The target is an HTH HARE-type domain-containing protein.

Target sequence: MRCERPLRNLRTGKEFTSKTFIIPPPPKRSLFEVAVEVLRLAKMPMNTREIIEWAIELKLWQPTGTKTPEQTLYGAIHRENKTKEQPRIVRSDLKGKFIYAGE

Starting nanobody binder, numbered sequentially along the chain: QVQLQESGGGLVQAGGSLRLSCVASGRNISDDYMVWFRQAPGKERKFVAAILDGETDYAESVKGRFTISRDNAKNTVHLQMNSLKPEDTAVYYCHSEDMYDGDEYWGKGTQVTVSS

Structure prediction before any mutation:
Amino acid sequence: MRCERPLRNLRTGKEFTSKTFIIPPPPKRSLFEVAVEVLRLAKMPMNTREIIEWAIELKLWQPTGTKTPEQTLYGAIHRENKTKEQPRIVRSDLKGKFIYAGE
Amino acid sequence: QVQLQESGGGLVQAGGSLRLSCVASGRNISDDYMVWFRQAPGKERKFVAAILDGETDYAESVKGRFTISRDNAKNTVHLQMNSLKPEDTAVYYCHSEDMYDGDEYWGKGTQVTVSS
Repeated sequence: MRCERPLRNLRTGKEFTSKTFIIPPPPKRSLFEVAVEVLRLAKMPMNTREIIEWAIELKLWQPTGTKTPEQTLYGAIHRENKTKEQPRIVRSDLKGKFIYAGE
Repeated sequence: QVQLQESGGGLVQAGGSLRLSCVASGRNISDDYMVWFRQAPGKERKFVAAILDGETDYAESVKGRFTISRDNAKNTVHLQMNSLKPEDTAVYYCHSEDMYDGDEYWGKGTQVTVSS
């Protein structure tokens, strides 16, 4: 699945809707679990920045603004590869890019 | 030209401590995935510790004894090694990885020898 364009301001549409409208956040999934879903849907190699951009565009994850989620995800992927015999996200043949390896 | 330069190795008695440093030039490593590896004679290079954005990981064999840290103002990564054992004897390598394009850089290594 390829998003036509992850507009930098797609999530800012909430700024145009003003404010008093409060929606409960979706059920929590870790950034790593979101990345697994993004890579499963995309079926192509992606670096962590690309994964985060897709996650936001697909409304699977929303940034908090307090941290660089790309670094958080990168560390989580490396930790999975060091600790699991069958990691779900692995390095691809393209430098710096990761792929889904589950099933 | 990117260079990683390790220092702080040497000969130490079992139970002692050493502090390794890795100074980078030619690249700002503050956003890199920084790793210490080690290689004993005749063995494969092995993961020791990593740091990214304040989060750390350690090989099981060094947990509680080694601490990785980063001083971004000095473009430097450290490995504090306490309670050293003879099996920690190895050449220790500093490694950096750009998390977006995957470029990797290696230092030349520093020898750590732990005598019993």

All structures and binding effects here are computed estimates that would need confirming by experiment.

Q: Binder E55 forms a salt bridge with target R79, and binder M99 rests against target E70, Q71 and Y74. What is your call on E55Q with M99I: keep, cut, or indifferent?

A: Keep; predicted binding improves, and this becomes the running best. Q55 only grazes target R79, while I99 holds on to target Q71 and Y74. The stiffer isoleucine may suit that surface, but neither edit can take sole credit.

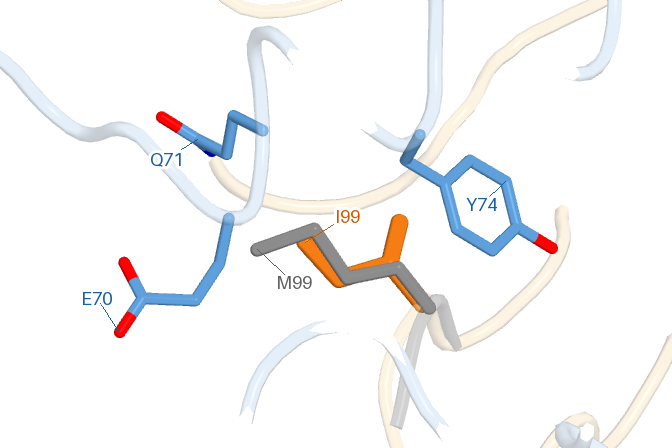
M99I is shown with the old side chain in gray, the new one in orange, and target E70, Q71 and Y74 in blue. Only one of the repeated predictions is pictured each time, with dashes for its possible hydrogen bonds; the discussion ignores those that don't recur across predictions.

Q: Binder D101, in the CDR3 loop, just brushes target K95 and G96. Is D101E good or bad for binding?

A: Neither, by prediction, so the running best stays. E101 makes the same faint contact, and with the charge unchanged, the extra length probably matters little.

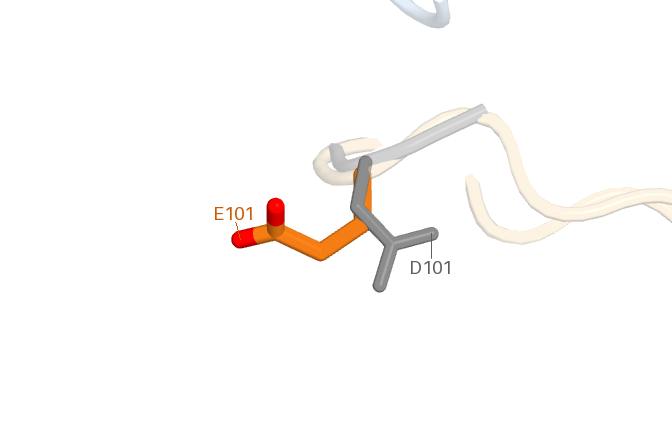
D101E is shown with no target residue close enough to draw.

Q: Binder E97 lies against target Y74, hydrogen-bonds to it and forms a salt bridge with target R91. Binder D31 grazes target Q71, and binder D101 grazes target K95 and G96. Should a variant with D31E, E97D and D101Y bind worse than the running best?

A: Yes, it is predicted to bind far worse and is dropped. It has no reliable modelled placement. The shorter D97 may fall short of its partners, though the other edits could contribute.

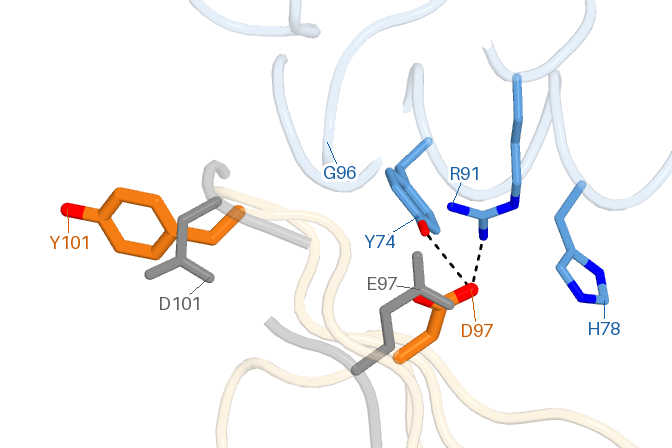
E97D and D101Y are shown with target Y74, H78, R91 and G96.

Q: Binder D103, in CDR3, forms a salt bridge with target K95. Keep, cut, or indifferent on D103P?

A: Cut; predicted binding worsens sharply, and the binder's position becomes uncertain. Proline removes the negative charge and restricts the backbone, either of which could explain the loss.

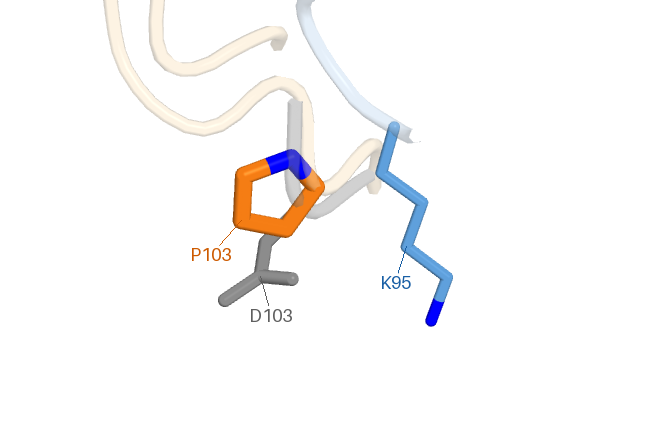
D103P is shown with target K95.

Q: Binder Y33, in CDR1, leans on target Y74 and H78, while binder D103 pairs with target K95. Good or bad for binding: Y33D with D103T?

A: Very bad in the prediction, and both are discarded. No dependable complex emerges. Losing an aromatic surface and a charge pair is a plausible cause, but their shares are unknown.

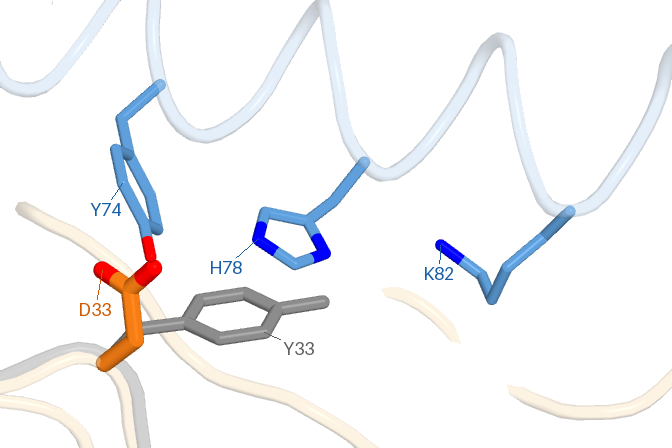
Y33D is overlaid on the earlier design's pose beside target Y74, H78 and K82.

Q: Binder E97, in CDR3, hydrogen-bonds to target Y74 and pairs with target R91. Should E97Y bind worse than the running best?

A: Yes, far worse is expected, so E97 stays. The variant cannot be placed with confidence. Tyrosine is bulky and neutral; together with the round containing E97D, this suggests that the site needs both the charge and the reach of glutamate.

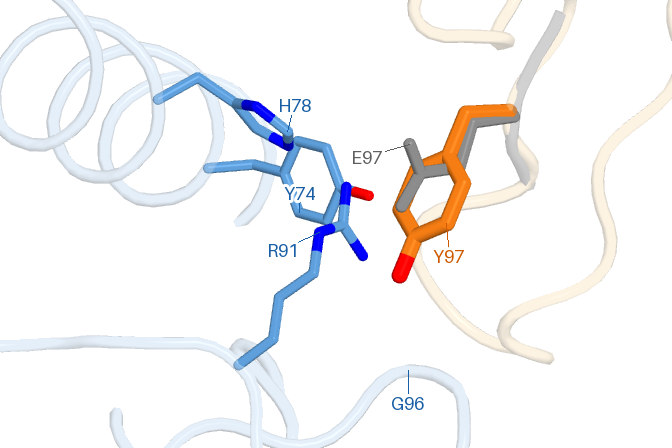
E97Y is overlaid on the earlier design's pose beside target Y74, H78, R91 and G96.

Q: Binder D57, in CDR2, forms salt bridges with target R79 and K82. Binder D101 skims target K95 and G96, and binder D103 pairs with that lysine. Keep, cut, or indifferent on D57I, D101E and D103E?

A: Cut; computed binding worsens. I57 lies against target H78, R79 and K82, E101 remains peripheral, and E103 preserves its salt bridge. Binder T56 gains a backbone hydrogen bond to target R79. The new contacts may not repay the loss of an acid beside two positive residues.

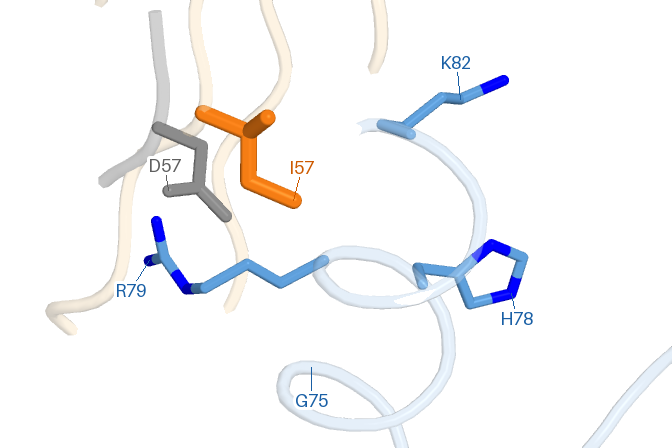
D57I is shown with target G75, H78, R79 and K82.

Q: Binder G102, in CDR3, has only slight contact with target K95 and G96. Is G102D good or bad for binding?

A: Bad, by a large predicted margin, so glycine stays. The contacts are too uncertain to read. Despite the nearby positive charge, the loop may need glycine's small size or backbone freedom more than another acid.

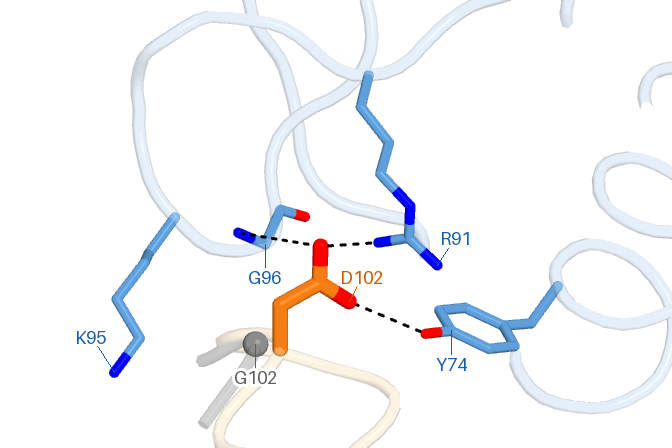
G102D is shown with target Y74, R91, K95 and G96.

Q: Binder D53, in CDR2, hydrogen-bonds to target T68 and touches target Q71. Binder I99 sits against target Q71 and Y74. Should D53F with I99T bind worse than the running best?

A: Yes, predicted binding is much worse, and the pair is dropped. There is no trustworthy bound arrangement. Phenylalanine cannot make aspartate's side-chain hydrogen bond, and threonine offers less nonpolar surface than isoleucine; either could be responsible.

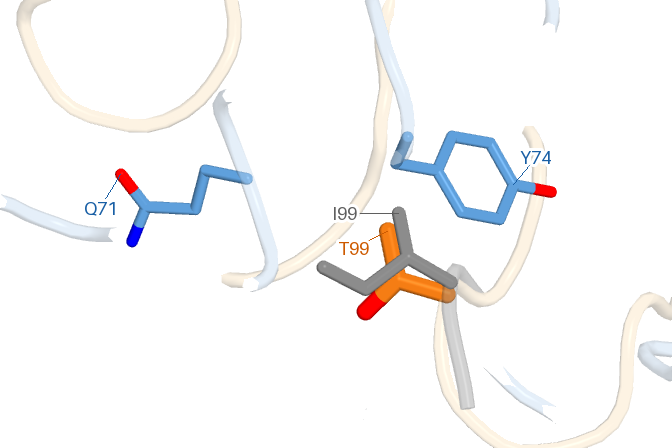
I99T is shown with target Q71 and Y74.

Q: Binder D31 grazes target Q71. Binder Y100, in CDR3, lies against target R49 and E70 and makes a backbone hydrogen bond to target N47. Your call on D31L with Y100K: keep, cut, or indifferent?

A: Cut; modelled binding worsens. L31 gains a backbone hydrogen bond to target Q71. K100 keeps the bond to target N47 but brings a positive charge near target R49. Repulsion and the missing ring probably outweigh the gain.

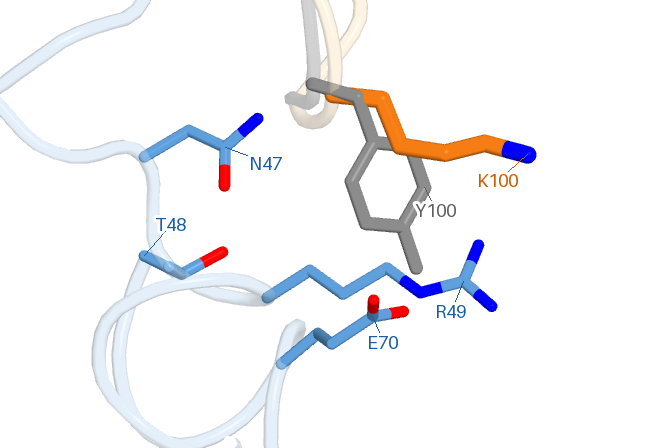
Y100K is shown with target N47, T48, R49 and E70.

Q: Binder L52, in CDR2, nestles against target Q71 and Y74. Good or bad for binding: L52I?

A: Good, with a large predicted gain, and it joins the running best. I52 touches the same two residues, while binder I99 now also reaches target E70. Moving the side chain's branch nearer the backbone may let the loops settle more snugly, though the contacts alone do not explain so large an effect.

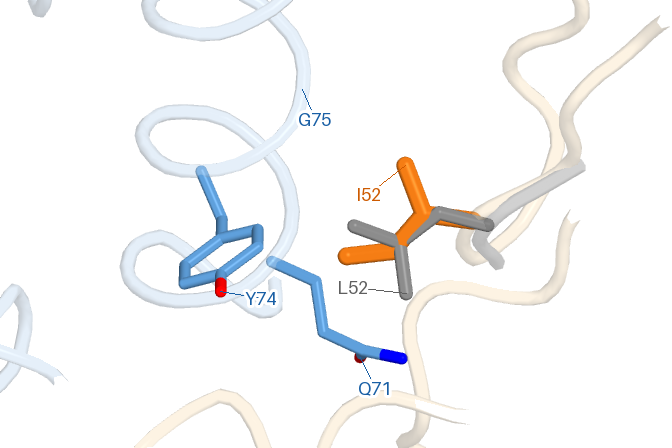
L52I is shown with target Q71, Y74 and G75.

Q: In the running best, binder Q55 in CDR2 hydrogen-bonds to target R79. Should the reversal Q55E bind worse?

A: No, it is predicted to bind about the same, and Q55 stays. E55 forms a salt bridge with target R79, which apparently accepts either a neutral polar partner or an acidic one here.

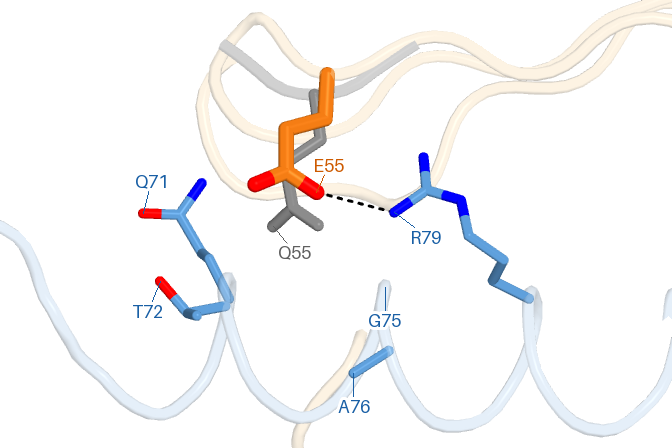
Q55E is shown with target Q71, T72, G75, A76 and R79.

Q: Binder D57 pairs with target K82, binder E97 bonds with target Y74 and R91, and binder Y100 contacts target N47, R49 and E70. Keep, cut, or indifferent on D57W, E97Q and Y100N?

A: Cut; predicted binding falls steeply, with no convincing fit to the target. Removing two salt-bridging acids and an aromatic contact is probably too costly, although this round isolates none of them.

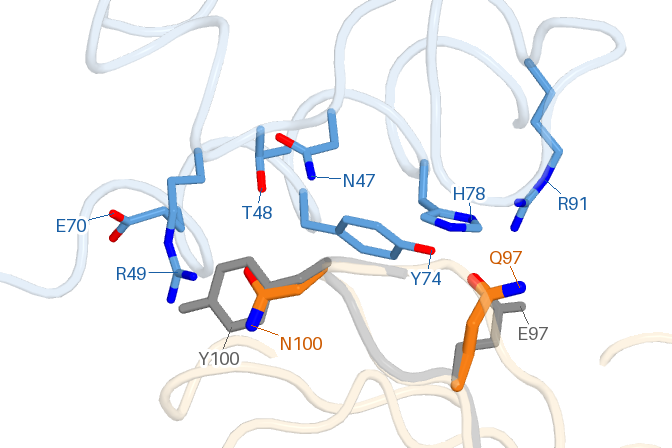
Y100N and E97Q are overlaid on the earlier design's pose, with target residues including N47, R49, E70, Y74 and R91.

Q: Binder I52 rests on target Q71 and Y74, binder D57 pairs with target K82, and binder D101 brushes target K95 and G96. Are I52D, D57Y and D101L together good or bad for binding?

A: Very bad, as computed, and none is kept. The bound position is unresolved. Likely costs include putting a charge where a nonpolar side chain fits and removing the acid that faces target K82.

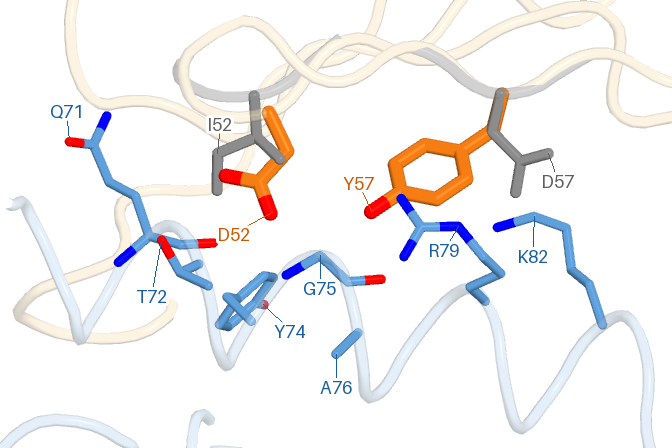
I52D and D57Y are overlaid on the earlier design's pose, with target residues including Q71, Y74, R79 and K82.

Q: Binder Y100 engages target N47, R49 and E70, while binder D101 and G102 skim target K95 and G96. Should a variant with Y100N, D101S and G102E bind worse than the running best?

A: Yes, far worse by prediction, so it is set aside. N100 loses the tyrosine's contacts and only grazes target G96, and S101 stays peripheral. E102 forms a salt bridge with target R91 and touches target G96, while binder D57 gains contact with target R79. CDR3 may be rearranging at a cost that the new salt bridge cannot cover.

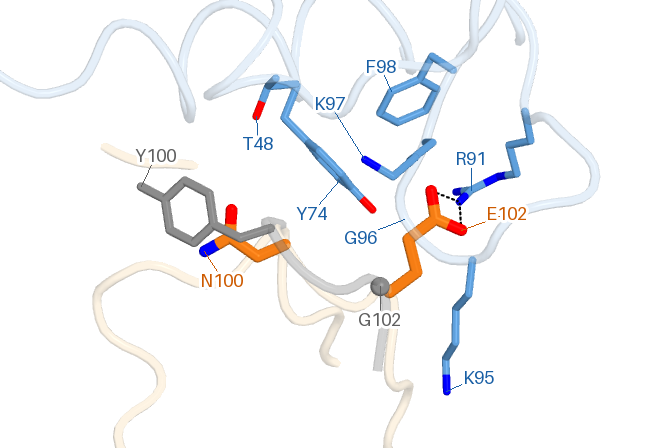
Y100N and G102E are shown with target residues including T48, Y74, R91, K95 and G96.

Q: Binder I52 touches target Q71 and Y74, binder D57 pairs with target K82, and binder Y100 meets target N47, R49 and E70. What is your call on I52M, D57E and Y100V: keep, cut, or indifferent?

A: Cut; expected binding worsens greatly. M52 keeps the same neighbours, E57 moves its salt bridge to target R79, and binder Y33 loses a hydrogen bond to target K82. V100 retains only the backbone bond to target N47. The missing ring and the lost bonds to target K82 are both plausible causes.

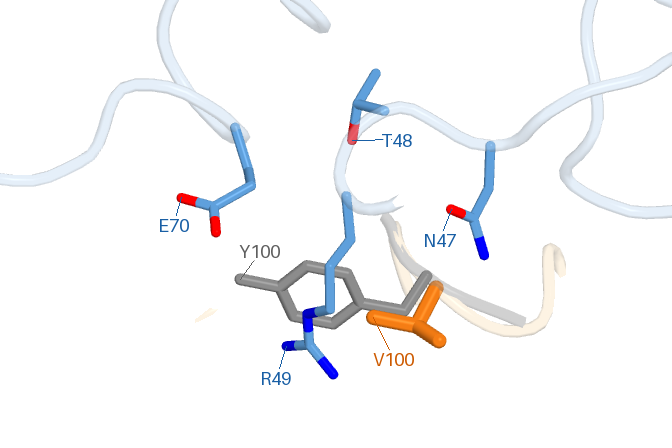
Y100V is shown with target N47, T48, R49 and E70.

Q: Binder D31 grazes target Q71, binder D98 in CDR3 brushes target Y74, and binder D101 skims target K95 and G96. Good or bad for binding: D31T, D98E and D101E?

A: Good; predicted binding improves, and all three enter the running best. T31, in CDR1, now sits against target Q71, while E98 and E101 remain marginal contacts. D101E alone makes little difference in an earlier round, so the gain may come from T31's closer fit or an effect of E98 on loop shape.

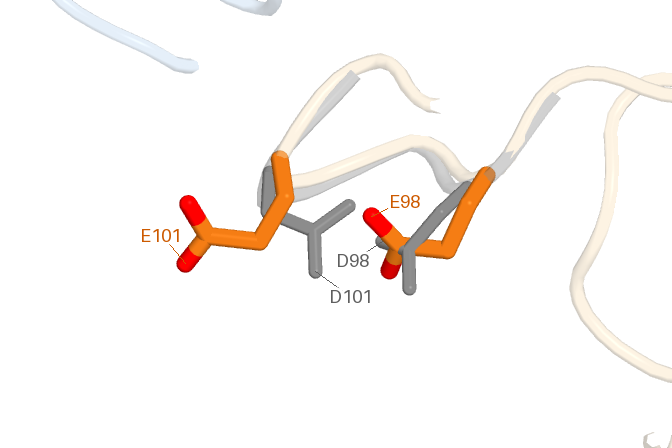
D101E and D98E are shown with no target residue close enough to draw.

The overall best design carries D31T, L52I, E55Q, D98E, M99I and D101E. It is predicted to bind far better than the start, and its interface is modelled with confidence.

Final sequence: QVQLQESGGGLVQAGGSLRLSCVASGRNISTDYMVWFRQAPGKERKFVAAIIDGQTDYAESVKGRFTISRDNAKNTVHLQMNSLKPEDTAVYYCHSEEIYEGDEYWGKGTQVTVSS

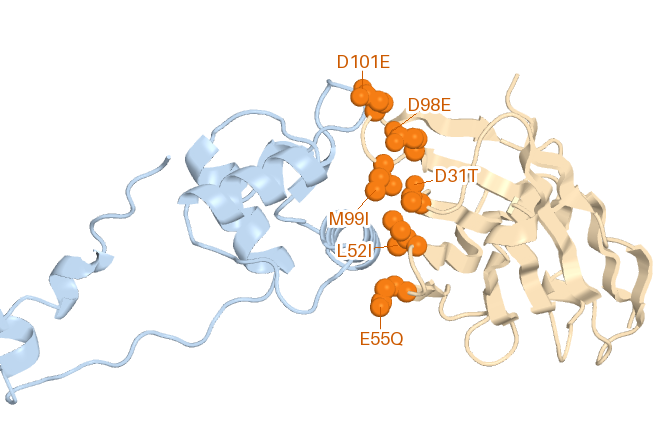
The whole final complex is shown with the target in pale blue, the binder in pale orange, and side chains that differ from the start as orange spheres.

Against this target, the predictions favor a binder that fits closely along the helical surface bearing target E70, Q71, Y74 and H78. Isoleucines at binder positions 52 and 99 and the ring of binder Y33 cover it, with binder T31 alongside. Isoleucine at 52 has the clearest support from a single edit. Binder Y100 adds a ring against target R49 and E70, and the untested framework residue F47 rests on target K82.

Around these contacts, the predictions favor acids facing positive residues: binder E97 with target R91, binder D57 with target K82, and binder D103 with target K95. Binder E97 also hydrogen-bonds to target Y74 and H78, as binder D53 does to target T68. Binder position 55 accepts glutamine or glutamate, and 101 accepts either acid.

In the binder, single edits argue against tyrosine at 97, aspartate in place of G102, and proline at 103. Combined edits suggest, less directly, avoiding the loss of the rings at 33 and 100, polar replacements at 52 and 99, and bulky neutral side chains at 53 and 57.